Researcher: A tryptophan sits on a helix in the site this nanobody is designed to cover. The target is the FAD assembly factor SdhE.

Target sequence: MIVETSEARLKRMRMRSWRRGTKEMDLILGPWADEMLASLDEATLTLYDALLEENDQDLYLWVSGALPCPEVYAELLTTIAHFARSRHLNVRA

Starting nanobody: QLQLVESGGGLVQAGGSMRLSCAASRNVIYFTMGWHRQAPGKQRELVAKIFGKIAGYADSVKGRFTISRDNTKNTVYLQMNSLKVEDTAVYYCAAKDSSESRTYWGQGTQVTVSS

Modeller: That is target Trp32, numbering sequentially along each chain rather than by an antibody scheme. Every structure and binding outcome here is computed, not measured. Each mutant is built on and compared with the running best, initially the starting nanobody.

Researcher: Would swapping the running best for the p.Ile54Thr mutant improve binding?

Modeller: No, a large setback is predicted. In CDR2, binder Ile54 rests against target Trp32 and Thr79. Smaller, more polar threonine probably covers that surface poorly, although the mutant yields no reliable bound structure to inspect.

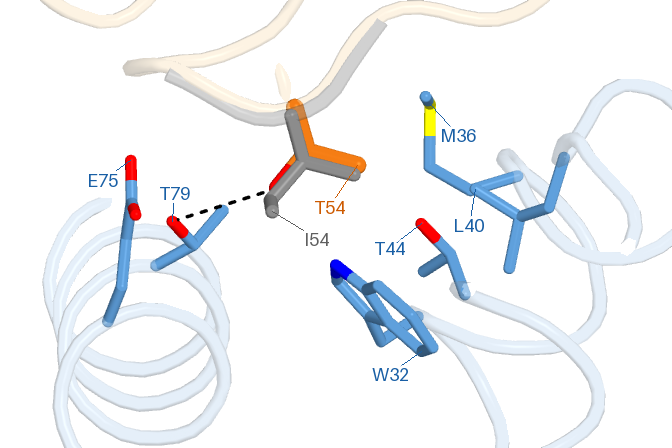
The p.Ile54Thr edit near target Trp32 and Thr79, with the old side chain gray, the new one orange and target residues blue. Throughout, dashed lines are the polar contacts of just the one model drawn; the text counts only contacts that most of the models share.

Researcher: Identify the impact of p.Gly52Gln with p.Lys96Asn on binding strength.

Modeller: Predicted strength is about the same, so neither is kept. In CDR2, Gln52 reaches target Thr79 and hydrogen-bonds to His82, where glycine had no lasting contact. In CDR3, Asn96 gives up lysine's salt bridge to target Glu35. Gain and loss may cancel, but neither edit is tested alone.

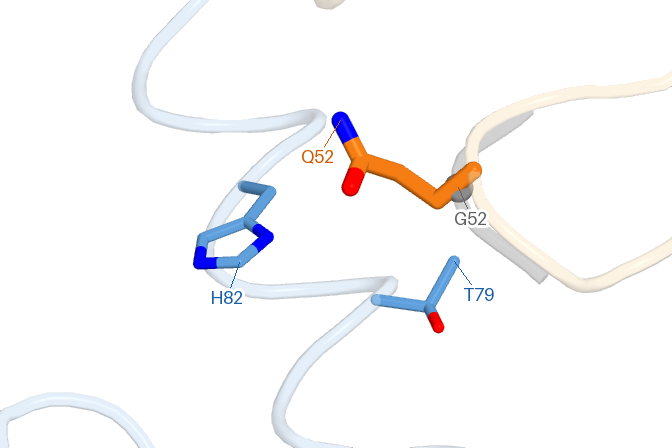
The p.Gly52Gln edit with target Thr79 and His82.

Researcher: Would p.Gly56Tyr help or hurt the interaction?

Modeller: Hurt, and badly, by prediction. Gly56 in CDR2 just grazes target Met36, Ser39 and Leu40. The tyrosine mutant cannot be placed with confidence, plausibly because there is no room for a ring.

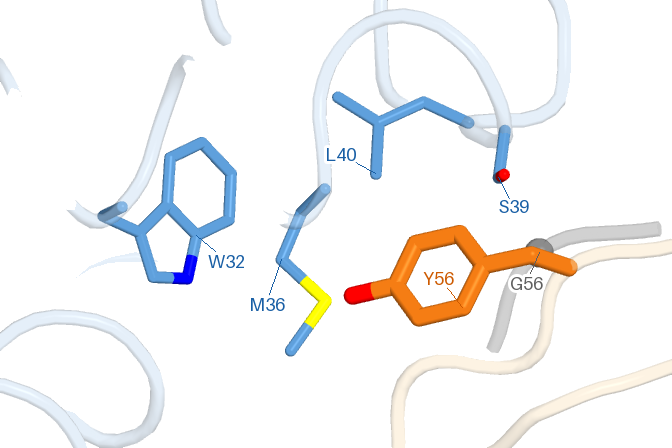
The p.Gly56Tyr edit with target Met36, Ser39 and Leu40.

Researcher: How would you describe the impact of p.Ser98Tyr?

Modeller: Most likely negligible, as modelled, so serine stays. Ser98 in CDR3 touches target Phe83. Tyrosine keeps that contact, reaches target Arg87 and hydrogen-bonds to Glu35. The contacts do not explain why these additions bring no benefit.

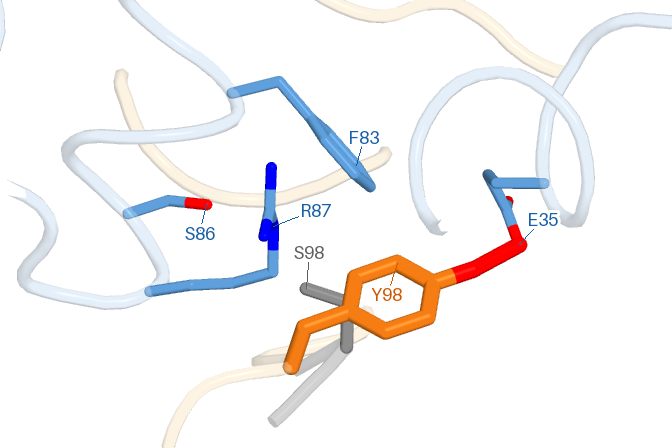
The p.Ser98Tyr edit with target Glu35, Phe83 and Arg87.

Researcher: Tell me whether the mutant with p.Ser98His and p.Ser99Gln gains or loses affinity.

Modeller: It gains greatly in predicted affinity and becomes the running best. Binder His98 extends beyond target Phe83 to Glu35 and Arg87. Binder Gln99 trades serine's contacts with target Arg87 and Asn90 for packing and a hydrogen bond with His88. Binder Phe51 also picks up target Ser86, and Ile54 picks up target Leu76. The longer polar side chains may seat CDR3 better, but the credit belongs to the pair.

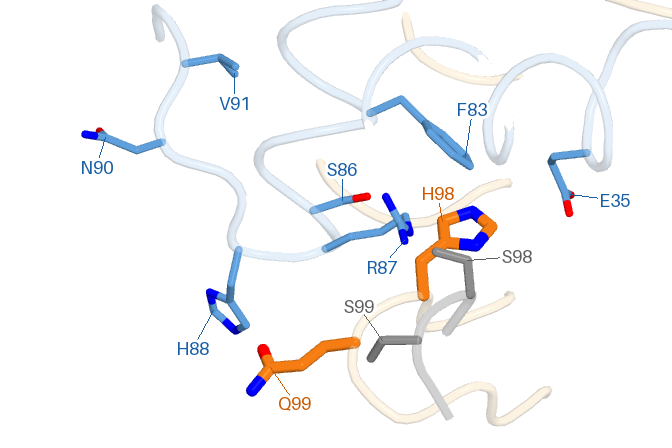
The p.Ser98His and p.Ser99Gln edits with target Glu35, Phe83, Arg87 and His88.

Researcher: Does p.Gly56Ser weaken or strengthen the grip?

Modeller: It sharply weakens the modelled grip. Where glycine only brushed the surface, serine hydrogen-bonds to target Ser39, but binder Tyr57 loses its backbone hydrogen bond to that same residue. Even a small side chain may push the backbones apart.

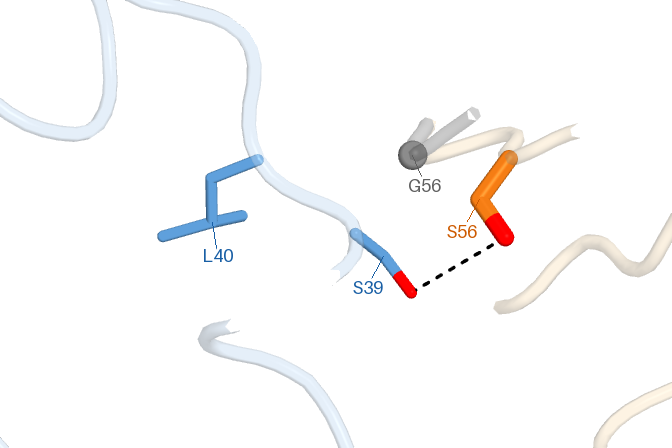
The p.Gly56Ser edit with target Ser39 and Leu40.

Researcher: Would the p.Ser101Glu mutant improve on the running best?

Modeller: Yes, it is a predicted improvement and is carried forward. Neither residue at this CDR3 position contacts the target consistently, so contacts offer no explanation. A longer-range effect of the negative charge is possible.

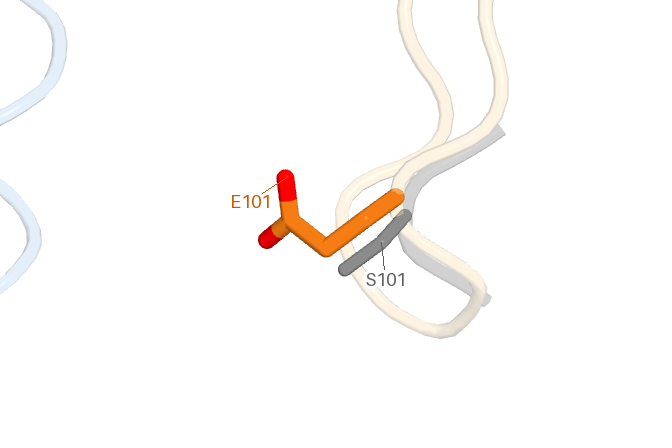
The p.Ser101Glu edit, with no target residue near enough to draw.

Researcher: On this new background, what does p.Gly56Tyr do to binding strength?

Modeller: Computed strength again falls steeply. Tyrosine presses on target Ser39, which glycine only skimmed, and the nanobody shifts. New contacts form, but binder Tyr30, Lys49 and Lys53 lose target Leu89, Met36 and Glu75, respectively. The ring seems to fit only by displacing the binder.

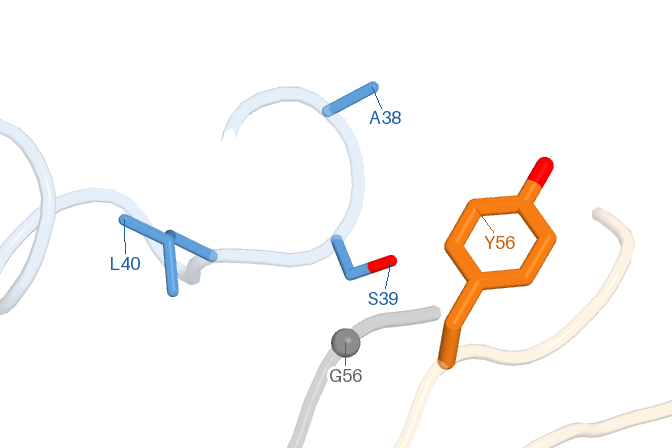
The p.Gly56Tyr edit with target Ala38, Ser39 and Leu40.

Researcher: Would p.Phe51Tyr with p.Ile54Leu help or hurt?

Modeller: They are predicted to hurt and are dropped. Phe51 in CDR2 lies against target Thr79, His82, Phe83 and Ser86. Tyrosine adds hydrogen bonding to His82 but leaves Thr79 and Ser86. Binder Leu54 touches target Trp32 and Leu76 as well as Thr79, isoleucine's partner here. The hydroxyl or the altered branching may spoil the fit; this mutant cannot separate them.

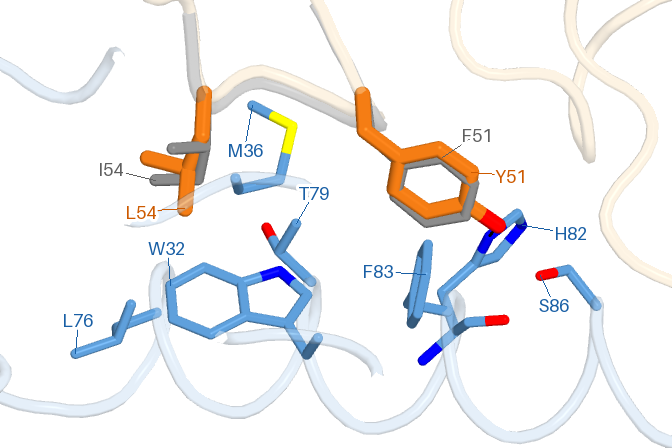
The p.Phe51Tyr and p.Ile54Leu edits with target Trp32, Thr79, His82 and Phe83.

Researcher: How would you describe the effect of p.Ile54Ser?

Modeller: Most likely negative, going by the prediction. Serine touches target Trp32 but loses isoleucine's contact with Thr79. As with threonine, a small polar group seems ill suited to this largely hydrophobic patch.

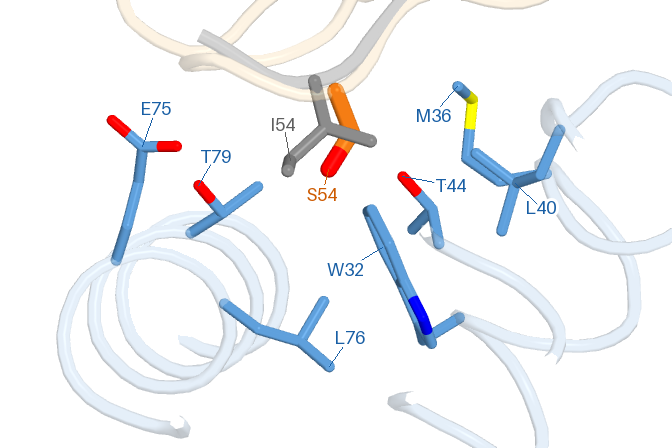
The p.Ile54Ser edit with target Trp32, Leu76 and Thr79.

Researcher: Does the p.Tyr30Asp mutant gain or lose affinity?

Modeller: It gains predicted affinity and is the new running best. Tyr30 in CDR1 leans on target Ser86 and Leu89. Aspartate instead hydrogen-bonds to target His82, as does the backbone of binder Ile29. A short hydrogen-bond acceptor may let the loop settle against the histidine.

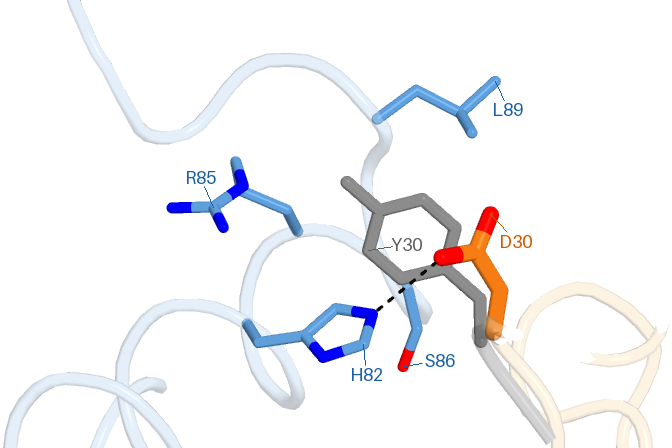
The p.Tyr30Asp edit with target His82, Arg85, Ser86 and Leu89.

Researcher: Does p.Tyr57Thr loosen or tighten the grip?

Modeller: Neither; the predicted grip is essentially unchanged, and tyrosine stays. This CDR2 position bonds to target Ser39 from backbone to backbone, which threonine does too.

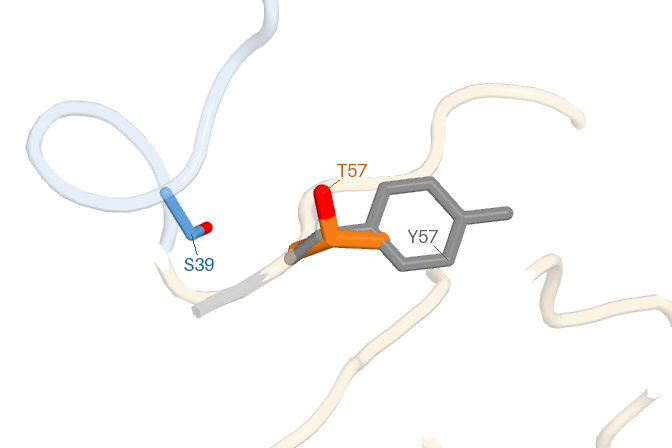
The p.Tyr57Thr edit with target Ser39.

Researcher: Would switching to the mutant with p.Ile54Phe and p.Gly56Gln be an improvement?

Modeller: No, the computed setback is large. Binder Phe54 keeps target Trp32 and Thr79 but exchanges Leu76 for Met36, Leu40 and Thr44. Binder Gln56 pushes against target Ser39, and Tyr57's backbone bond there disappears. That echoes serine at position 56, though the phenylalanine may share the blame.

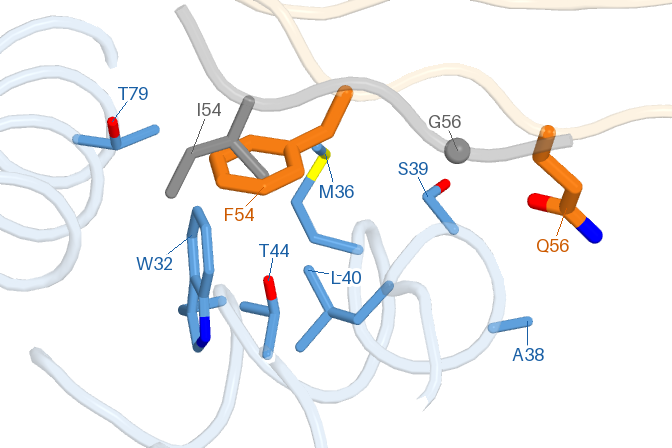
The p.Ile54Phe and p.Gly56Gln edits with target Trp32, Met36, Ser39 and Leu40.

Researcher: Identify the effect of p.Phe51Leu on binding strength.

Modeller: Predicted strength decreases greatly. Leucine keeps target Phe83 but meets Trp32 and Met36 instead of Thr79, His82 and Ser86. Binder Lys49 also loses its salt bridge to target Glu35. Being hydrophobic seems insufficient without the ring's reach along the helix.

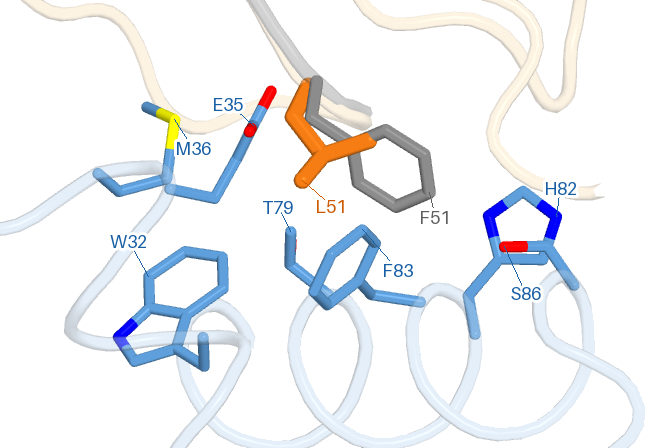
The p.Phe51Leu edit with target Trp32, Met36, His82 and Phe83.

Researcher: Would p.Thr32Arg with p.Lys53Arg help or hurt?

Modeller: Hurt severely, in the prediction. Binder Thr32 in CDR1 only skirts target Glu35 and Phe83, whereas arginine forms a salt bridge to Glu35. In CDR2, Arg53 adds a salt bridge to target Glu75, which lysine already touched. However, binder Ile29 loses its bond to target His82. Accommodating the bulk may cost more than the charge pairs return, and either edit could be responsible.

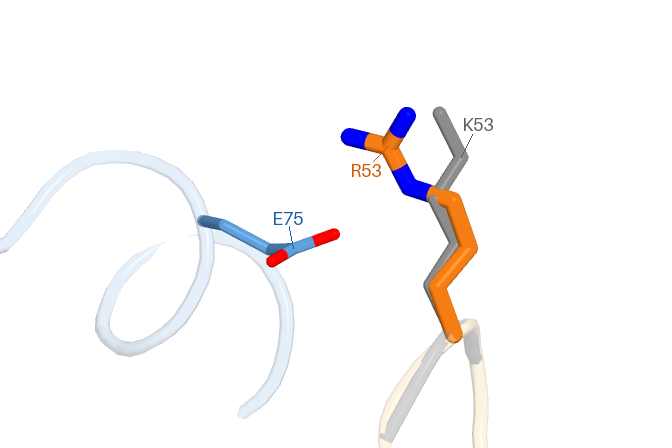
The p.Lys53Arg edit with target Glu75.

Researcher: What impact would you expect from p.Phe51Thr?

Modeller: A strongly negative one, as modelled. Like leucine, threonine touches target Trp32, Met36 and Phe83 while giving up Thr79, His82 and Ser86. Binder Ile29's bond to His82 goes too. This again suggests a need for the ring.

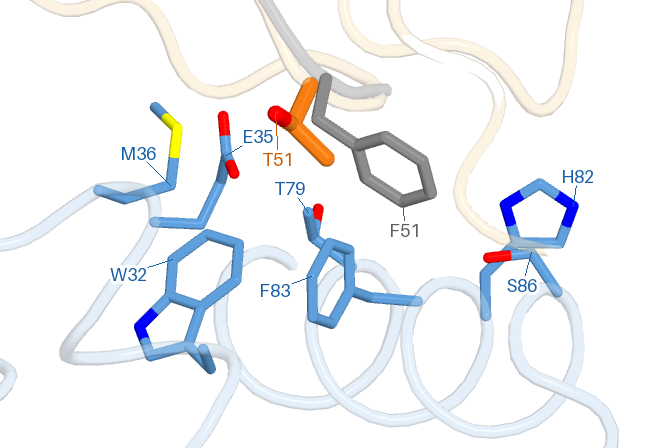
The p.Phe51Thr edit with target Trp32, Met36, His82 and Phe83.

Researcher: Does the mutant with p.Gly56Ala and p.Glu100Leu gain or lose affinity?

Modeller: It loses predicted affinity. Binder Ala56 bears on target Ser39 and Leu40, which glycine scarcely met, while CDR3 position 100 has no stable contact either way. Crowding at 56 would fit the earlier mutants, but the lost negative charge could also matter.

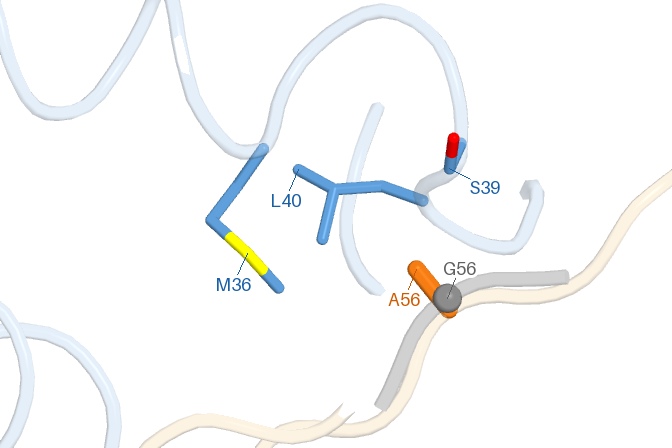
The p.Gly56Ala edit with target Met36, Ser39 and Leu40.

Researcher: Does p.Tyr57Asn weaken or strengthen the hold?

Modeller: Neither; the modelled hold is about the same, so the edit is not kept. The backbone bond to target Ser39 survives, suggesting again that this side chain matters little.

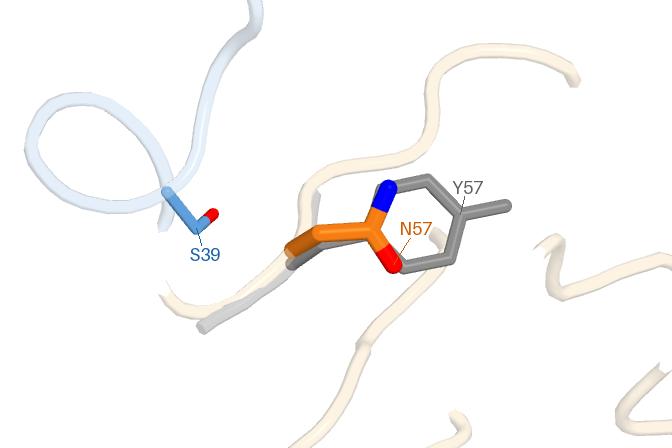
The p.Tyr57Asn edit with target Ser39.

Researcher: Which design is best overall?

Modeller: The one carrying p.Tyr30Asp, p.Ser98His, p.Ser99Gln and p.Ser101Glu. It is predicted to bind far better than the start, with a confidently modelled interface.

Its sequence: QLQLVESGGGLVQAGGSMRLSCAASRNVIDFTMGWHRQAPGKQRELVAKIFGKIAGYADSVKGRFTISRDNTKNTVYLQMNSLKVEDTAVYYCAAKDHQEERTYWGQGTQVTVSS

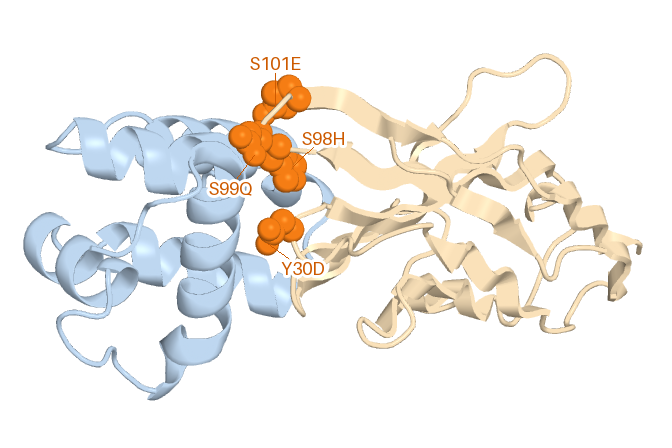
The whole final complex, with the target pale blue, the binder pale orange and side chains that differ from the start as orange spheres.

Researcher: What does this target want from a binder?

Modeller: The predictions favor a hydrophobic centre in CDR2: phenylalanine at 51 against target Thr79, His82, Phe83 and Ser86, and isoleucine at 54 against target Trp32, Leu76 and Thr79. They favor glycine at 56, beside the backbone bond from position 57 to target Ser39. Tyrosine, threonine and asparagine all serve at 57.

Around that centre, they favor polar residues. Binder Asp30 and the Ile29 backbone bond to target His82, and binder Lys49 and Lys96 pair with target Glu35. In CDR3, His98 and Gln99 are favored together. In the final model, the histidine touches target Glu35 and Phe83, while the glutamine meets target Leu89 and bonds through its backbone to Ser86. Glutamate is preferred to serine at 101 despite lacking a steady contact.

The predictions argue against adding a side chain at 56, removing the ring at 51, placing small polar residues at 54, or combining arginines at 32 and 53. An extra hydrogen bond or salt bridge is no assurance of better predicted binding when it disturbs the surrounding fit.